# Shaping a nanobody against a DUF1330 protein

The target is a DUF1330 domain-containing protein from Actinomycetota, and the sequence used may represent just one domain of it. The site combines a helical surface with neighboring strands and loops. The binder is a 118-residue nanobody.

Target sequence: MAAYLVGIQTIVDSDALNRYIKAALPSMSEFGAKPLAVDLHAEVLEGTQKPPGSRVVIVEFESKEKLLAWYNSDGYQIAMRERVGALDGFALIADGLPT

Starting nanobody: EVQLVESGGGLVQAGGSLRLSCAASGSDDVFYESRWYRQAPGKQRELVASIILGLTTKYVDSVKGRFTISRDNAENTLYLQMNSLKPEDTAVYYCWDSDAVNPDIGYWGQGTQVTVSS

Numbering runs sequentially along each chain, with no antibody scheme. All structures and binding outcomes here are computed, and none has been checked by experiment.

At the start, the nanobody's CDR1 loop lies along the target's helical Asn18, Ile21 and Lys22 and reaches Val38 on a strand. CDR2 covers the target's Leu25, Ser29 and Pro35, while CDR3 stretches from its Ser14 to its Leu40 and His41. Each trial changes the working design, the best nanobody so far, and is compared with it.

## Trial 1

What does proline in place of Leu53, in CDR2, do?

Prediction: The variant is a far poorer predicted binder, and Leu53 stays. Leucine rests against the target's Leu25 and Pro35, whereas the proline variant cannot be placed reliably on the target. Proline probably both shortens this hydrophobic reach and distorts the loop.

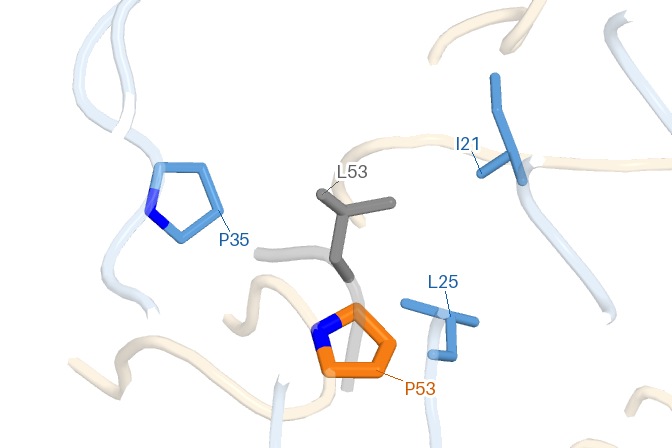
Proline in place of Leu53, overlaid on the earlier pose near the target's Ile21, Leu25 and Pro35, with the old side chain gray, the new one orange and target residues blue. The close-ups each come from a single predicted structure, whose polar contacts are dashed; the description keeps to bonds found in a majority of the models.

## Trial 2

How do alanine in place of Asp28, glutamate in place of Leu55 and valine in place of Thr56 fare together?

Prediction: The set is disfavored by the calculation and dropped. Glu55 hydrogen-bonds to the target's Ser29 but gives up Pro35, and Val56 leans on its Lys34. Binder Asp29 gains a salt bridge to the target's Lys22, yet positions 28 and 30 both lose their backbone hydrogen bonds to its Asn18, which may outweigh the gains.

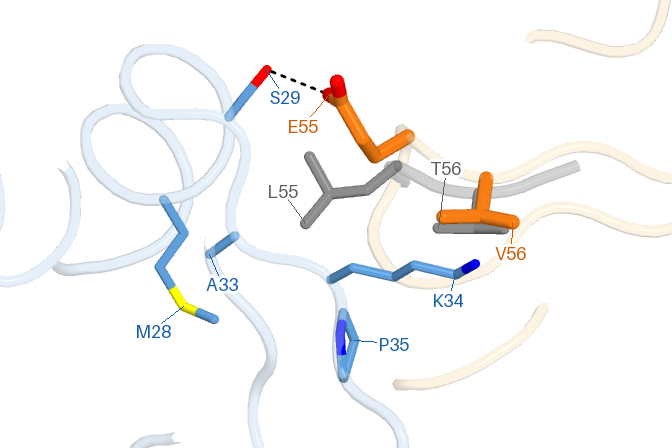
Glutamate in place of Leu55 and valine in place of Thr56, near the target's Ser29, Lys34 and Pro35.

## Trial 3

What about histidine in place of Leu53?

Prediction: This variant is predicted to bind worse and is set aside. Histidine still meets the target's Leu25 and Pro35, but binder Leu55 slips off Pro35. The polar ring may suit this greasy patch less well than leucine.

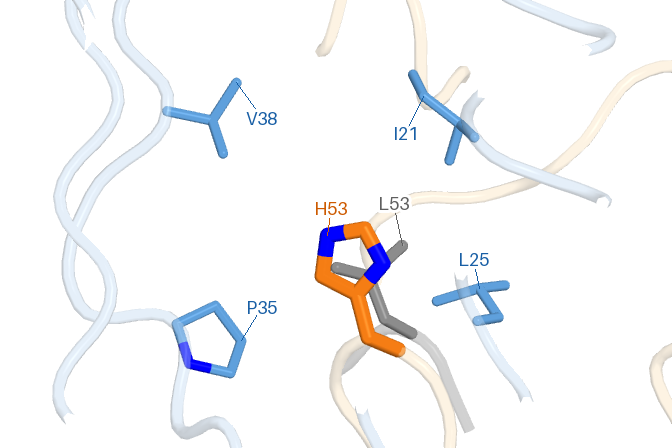
Histidine in place of Leu53, beside the target's Leu25 and Pro35.

## Trial 4

What follows from arginine in place of Leu55, in CDR2?

Prediction: The predicted effect is strongly negative, so leucine remains. Arginine keeps contact with the target's Ser29, reaches Gly32 and hydrogen-bonds to the Ala33 backbone, but both it and binder Ile52 leave Pro35. A positive charge near the target's Lys34 may also be costly.

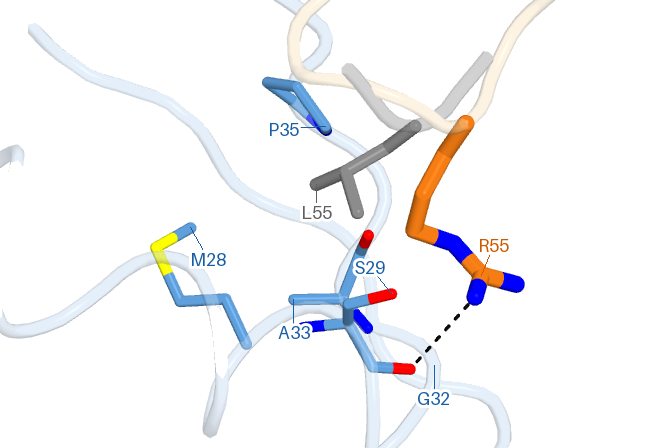
Arginine in place of Leu55, with the target's Ser29, Gly32, Ala33 and Pro35.

## Trial 5

What comes of asparagine in place of Tyr32, tyrosine in place of Leu53 and isoleucine in place of Asn102?

Prediction: The calculation sees little difference, and the working design stands. Asn32 still touches the target's Val38, while Tyr53 adds contacts with its Ile21 and Val38 and a hydrogen bond to its Arg55. In CDR3, Ile102 only grazes the target's Leu40, and Ala100 and Val101 lose helix contacts. Gains and losses may cancel.

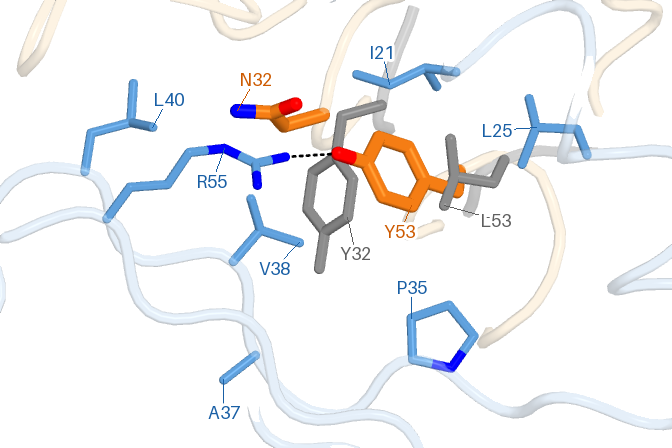
Tyrosine in place of Leu53 and asparagine in place of Tyr32, near the target's Ile21, Leu25, Pro35, Val38 and Arg55.

## Trial 6

How does the design respond to methionine in place of Asp29, glutamine in place of Thr56 and histidine in place of Gly106?

Prediction: It is a better predicted binder and becomes the working design. Thr56 only brushes the target's Lys34 and Pro35, while the longer glutamine lies against Lys34 and hydrogen-bonds to the Pro35 backbone. Position 29 still just skims the target's Asn18, and position 106 has no steady contact either way. Gln56 is a plausible source of the gain, but it is not tested alone.

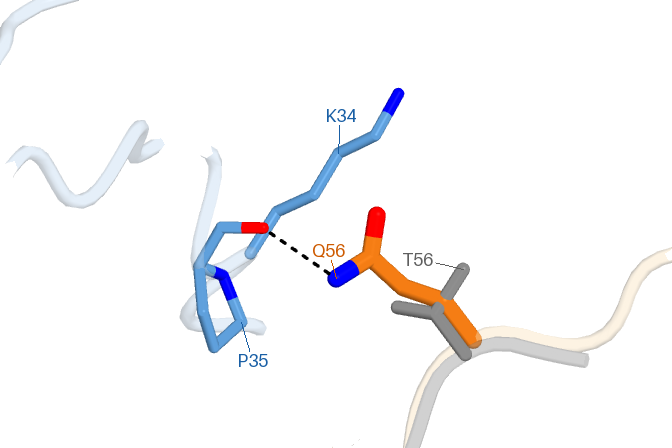
Glutamine in place of Thr56, beside the target's Lys34 and Pro35.

## Trial 7

What happens with threonine in place of Gln56, serine in place of Ala100 and glycine in place of Val101?

Prediction: The calculation heavily disfavors the trio, which is discarded. No dependable complex emerges. The changes remove the glutamine that bonds to the target's strand, put a polar group where alanine meets its Ile21, and strip the side chain covering its Ser14, Leu17 and Asn18. Any of these could contribute.

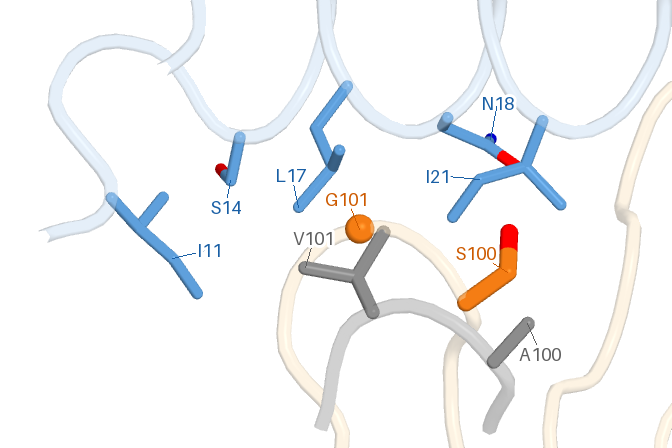
Glycine in place of Val101 and serine in place of Ala100, with the target's Ser14, Leu17, Asn18 and Ile21.

## Trial 8

What does tyrosine in place of Leu55 do?

Prediction: Predicted binding is about level, so Leu55 is retained. Tyrosine trades the target's Pro35 for its Met28 and Ala33, keeps Ser29 and bonds to the Ala33 backbone. Binder Ile52 loses Pro35, and Gln56 loses its hydrogen bond. Since arginine also displaces Ile52, that loss alone seems unlikely to explain trial 4.

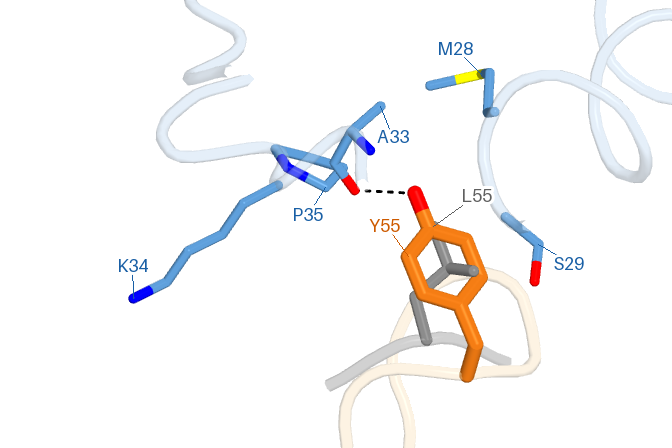
Tyrosine in place of Leu55, near the target's Met28, Ser29, Ala33 and Pro35.

## Trial 9

And valine in place of Pro103, in CDR3?

Prediction: The predicted effect is neutral, and proline stays. Proline touches the target's Val38 in the working design, and valine touches both Val38 and Leu40. Either compact nonpolar side chain appears to serve.

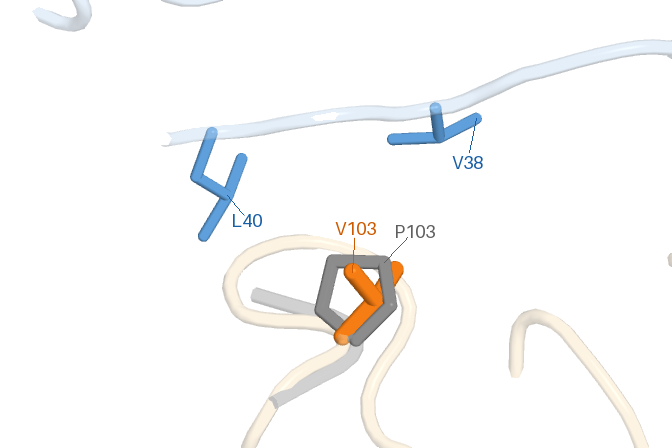
Valine in place of Pro103, beside the target's Val38 and Leu40.

## Trial 10

How do phenylalanine in place of Leu53, serine in place of Ala100 and serine in place of Asn102 perform?

Prediction: The variant is predicted to bind much worse and is not kept. Phe53 adds the target's Ile21 to leucine's contacts, Ser100 still meets Ile21, and Ser102 largely withdraws from its Leu40. These modest shifts do not explain so large a drop.

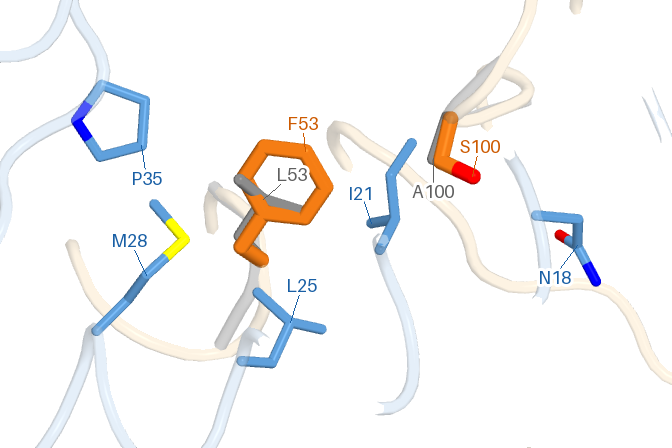
Phenylalanine in place of Leu53 and serine in place of Ala100, near the target's Ile21, Leu25 and Pro35.

## Trial 11

What results from glutamine in place of Asp28, leucine in place of Asn102 and tyrosine in place of Asp104?

Prediction: A much poorer predicted binder results, leaving the working design as it is. Gln28 keeps the backbone bond to the target's Asn18 but lacks the salt bridge that Asp28 now makes with Lys22. Tyr104 swaps a hydrogen bond to the target's His41 for contact with Leu40, Leu102 scarcely reaches Leu40, and binder Pro103 leaves Val38. Losing two acidic contacts may be the problem.

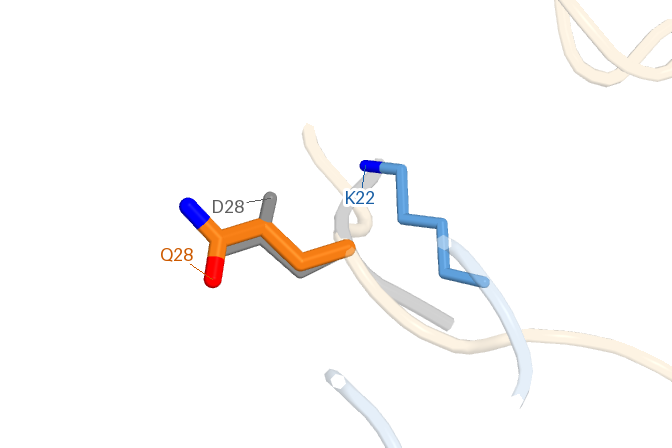
Glutamine in place of Asp28, near the target's Lys22.

## Trial 12

What does aspartate in place of Tyr32, in CDR1, bring?

Prediction: It is strongly disfavored by the calculation and goes no further. Tyrosine rests on the target's Val38, which aspartate hardly reaches. Binder Pro103 also leaves Val38, and Gln56 loses its hydrogen bond. A charge probably sits badly beside this nonpolar side chain.

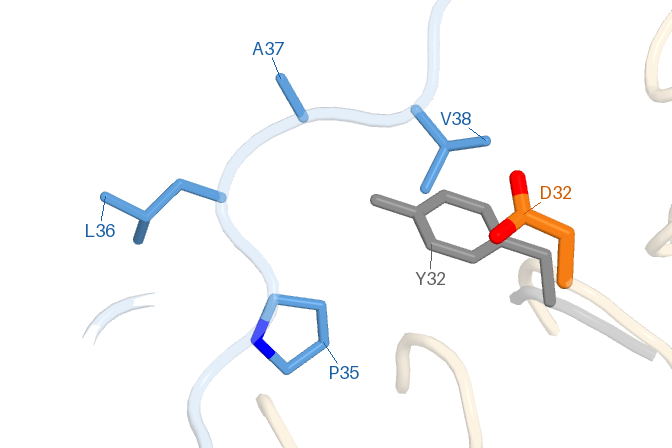
Aspartate in place of Tyr32, beside the target's Pro35 through Val38.

## Trial 13

What about glutamate in place of Asp28, methionine in place of Ile52 and alanine in place of Val101?

Prediction: The predicted effect is sharply negative, and none is adopted. Glu28 holds neither the target's Asn18 nor its Lys22, and binder Val30 loses its bond to Asn18. Met52 loosens from the target's Pro35. Ala101 gains a backbone bond to Asn18 but gives up Leu17. With all three loops disturbed, no one change can be blamed.

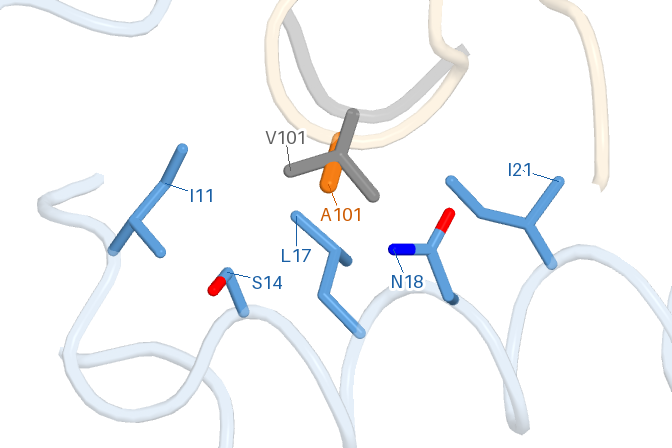
Alanine in place of Val101, with the target's Ser14, Leu17 and Asn18.

## Trial 14

How does leucine in place of Tyr32 fare?

Prediction: The calculation favors it, and Leu32 joins the working design. Both residues contact the target's Val38, so the contacts alone do not explain the gain. A smaller, wholly nonpolar side chain may fit more snugly.

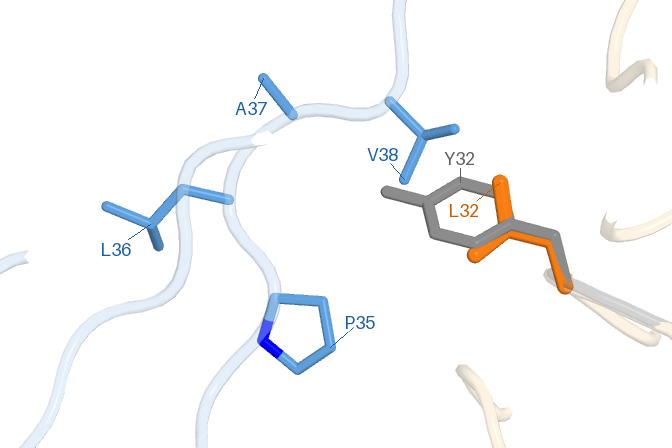
Leucine in place of Tyr32, beside the target's Pro35 through Val38.

## Trial 15

What does proline in place of Asp99, in CDR3, do?

Prediction: The variant is predicted to bind better and is carried forward. Neither residue steadily touches the target, and binder Val101 even loses contact with the target's Ser14. The benefit is presumably indirect, perhaps from stiffening the loop or removing a charge.

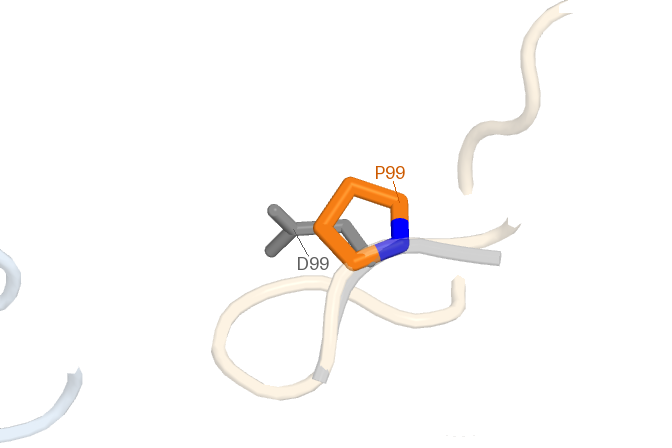
Proline in place of Asp99, with no target residue near enough to draw.

## Trial 16

What follows from methionine in place of Asp104, in CDR3?

Prediction: This is a far poorer predicted binder, so aspartate stays. Methionine still lies against the target's His41 but no longer hydrogen-bonds to it. This lone change suggests that the polar interaction matters more than simple contact.

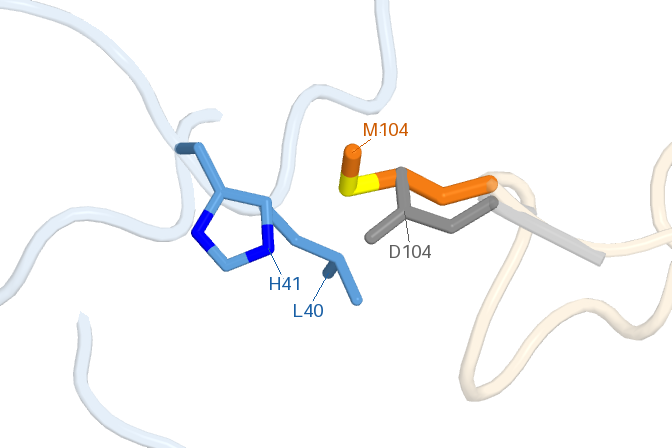
Methionine in place of Asp104, near the target's Leu40 and His41.

## Trial 17

How do asparagine in place of Gln56, tryptophan in place of Ala100 and asparagine in place of Asp104 combine?

Prediction: The set is predicted to bind far worse and is left behind. Trp100 reaches beyond the target's Ile21 to its Met28 and Pro35. However, the shorter Asn56 keeps Lys34 without bonding to the Pro35 backbone, and Asn104 loses the bond to His41. The extra surface seems not to repay the lost hydrogen bonds, though tryptophan's bulk could itself hurt.

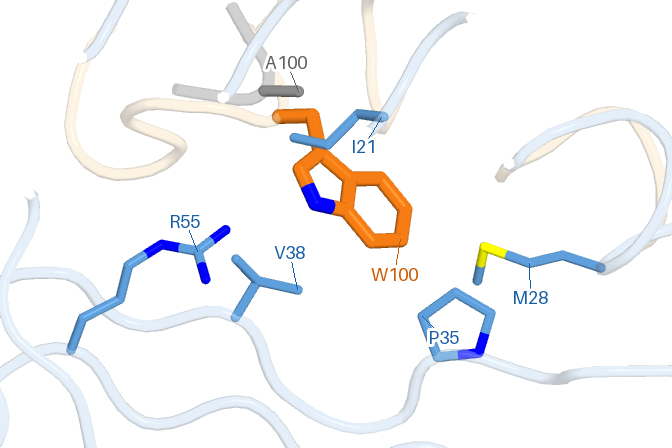
Tryptophan in place of Ala100, near the target's Ile21, Met28 and Pro35.

## Trial 18

What happens with proline in place of Val30, in CDR1?

Prediction: The predicted effect is large and negative, and valine remains. Proline still touches the target's Ile21 and Lys22, but the backbone bonds from positions 28 and 30 to its Asn18 both disappear. Proline has no backbone NH to donate and restricts loop shape, which likely explains the loss.

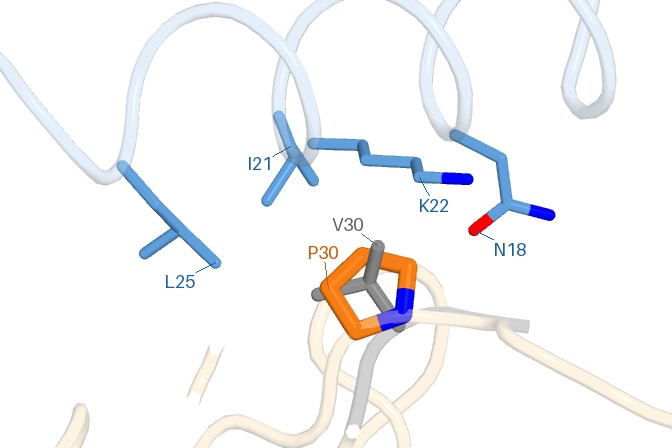
Proline in place of Val30, with the target's Asn18, Ile21 and Lys22.

## Trial 19

What does histidine in place of Leu55 do?

Prediction: The calculation has no clear preference, so Leu55 stays. Histidine gains a hydrogen bond to the target's Ser29 but leaves Pro35, and binder Leu53 loses the target's Leu25. The exchange appears roughly even.

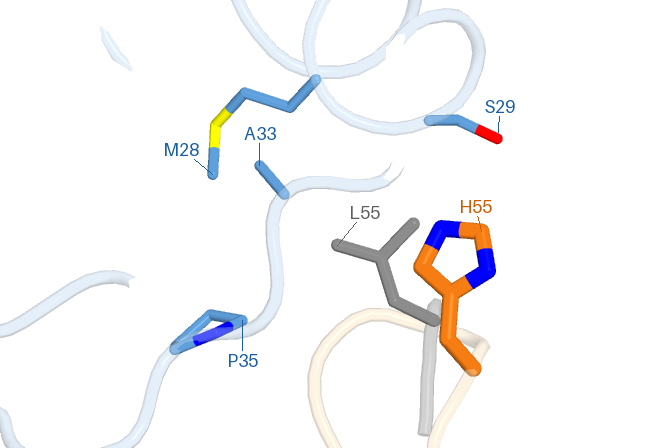
Histidine in place of Leu55, near the target's Ser29 and Pro35.

## What this target wants

The best design comes from trial 15 and carries Met29, Leu32, Gln56, Pro99 and His106. It is a far better predicted binder than the start, with a confidently modelled interface.

Final nanobody: EVQLVESGGGLVQAGGSLRLSCAASGSDMVFLESRWYRQAPGKQRELVASIILGLQTKYVDSVKGRFTISRDNAENTLYLQMNSLKPEDTAVYYCWDSPAVNPDIHYWGQGTQVTVSS

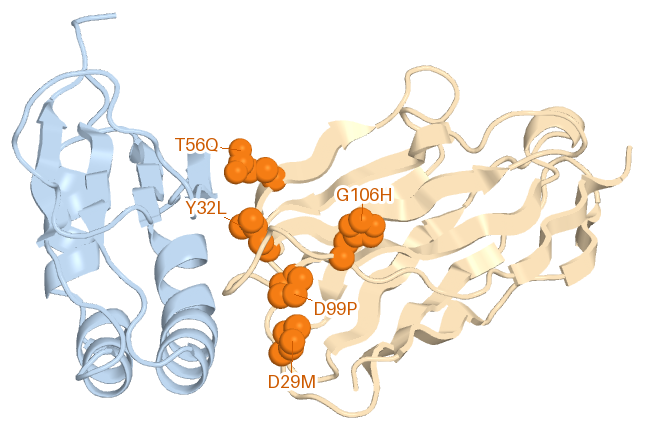
The whole final complex, with the target pale blue, the binder pale orange and the side chains that differ from the start as orange spheres.

The predictions favor a hydrophobic center: binder Leu32 on the target's Val38, and Ile52 and Leu53 on its Pro35, with Leu53 also reaching Leu25. In CDR3, compact nonpolar residues at 100, 101 and 103 cover the target's Ile21, Leu17 and Leu40, and proline is favored at 99 without touching the target. Position 55 accepts leucine, tyrosine or histidine.

Around that center, the predictions favor keeping the hydrogen bonds from the backbones of binder Asp28 and Val30 to the target's Asn18, from Gln56 to its Pro35 backbone, and from Asp104 to its His41. The evidence for Asp28 and Gln56 comes only from combined changes.

The calculation disfavors proline at 30 or 53, histidine at 53, aspartate at 32, arginine at 55 and methionine at 104. Larger side chains that add contacts while displacing existing ones bring no predicted gain.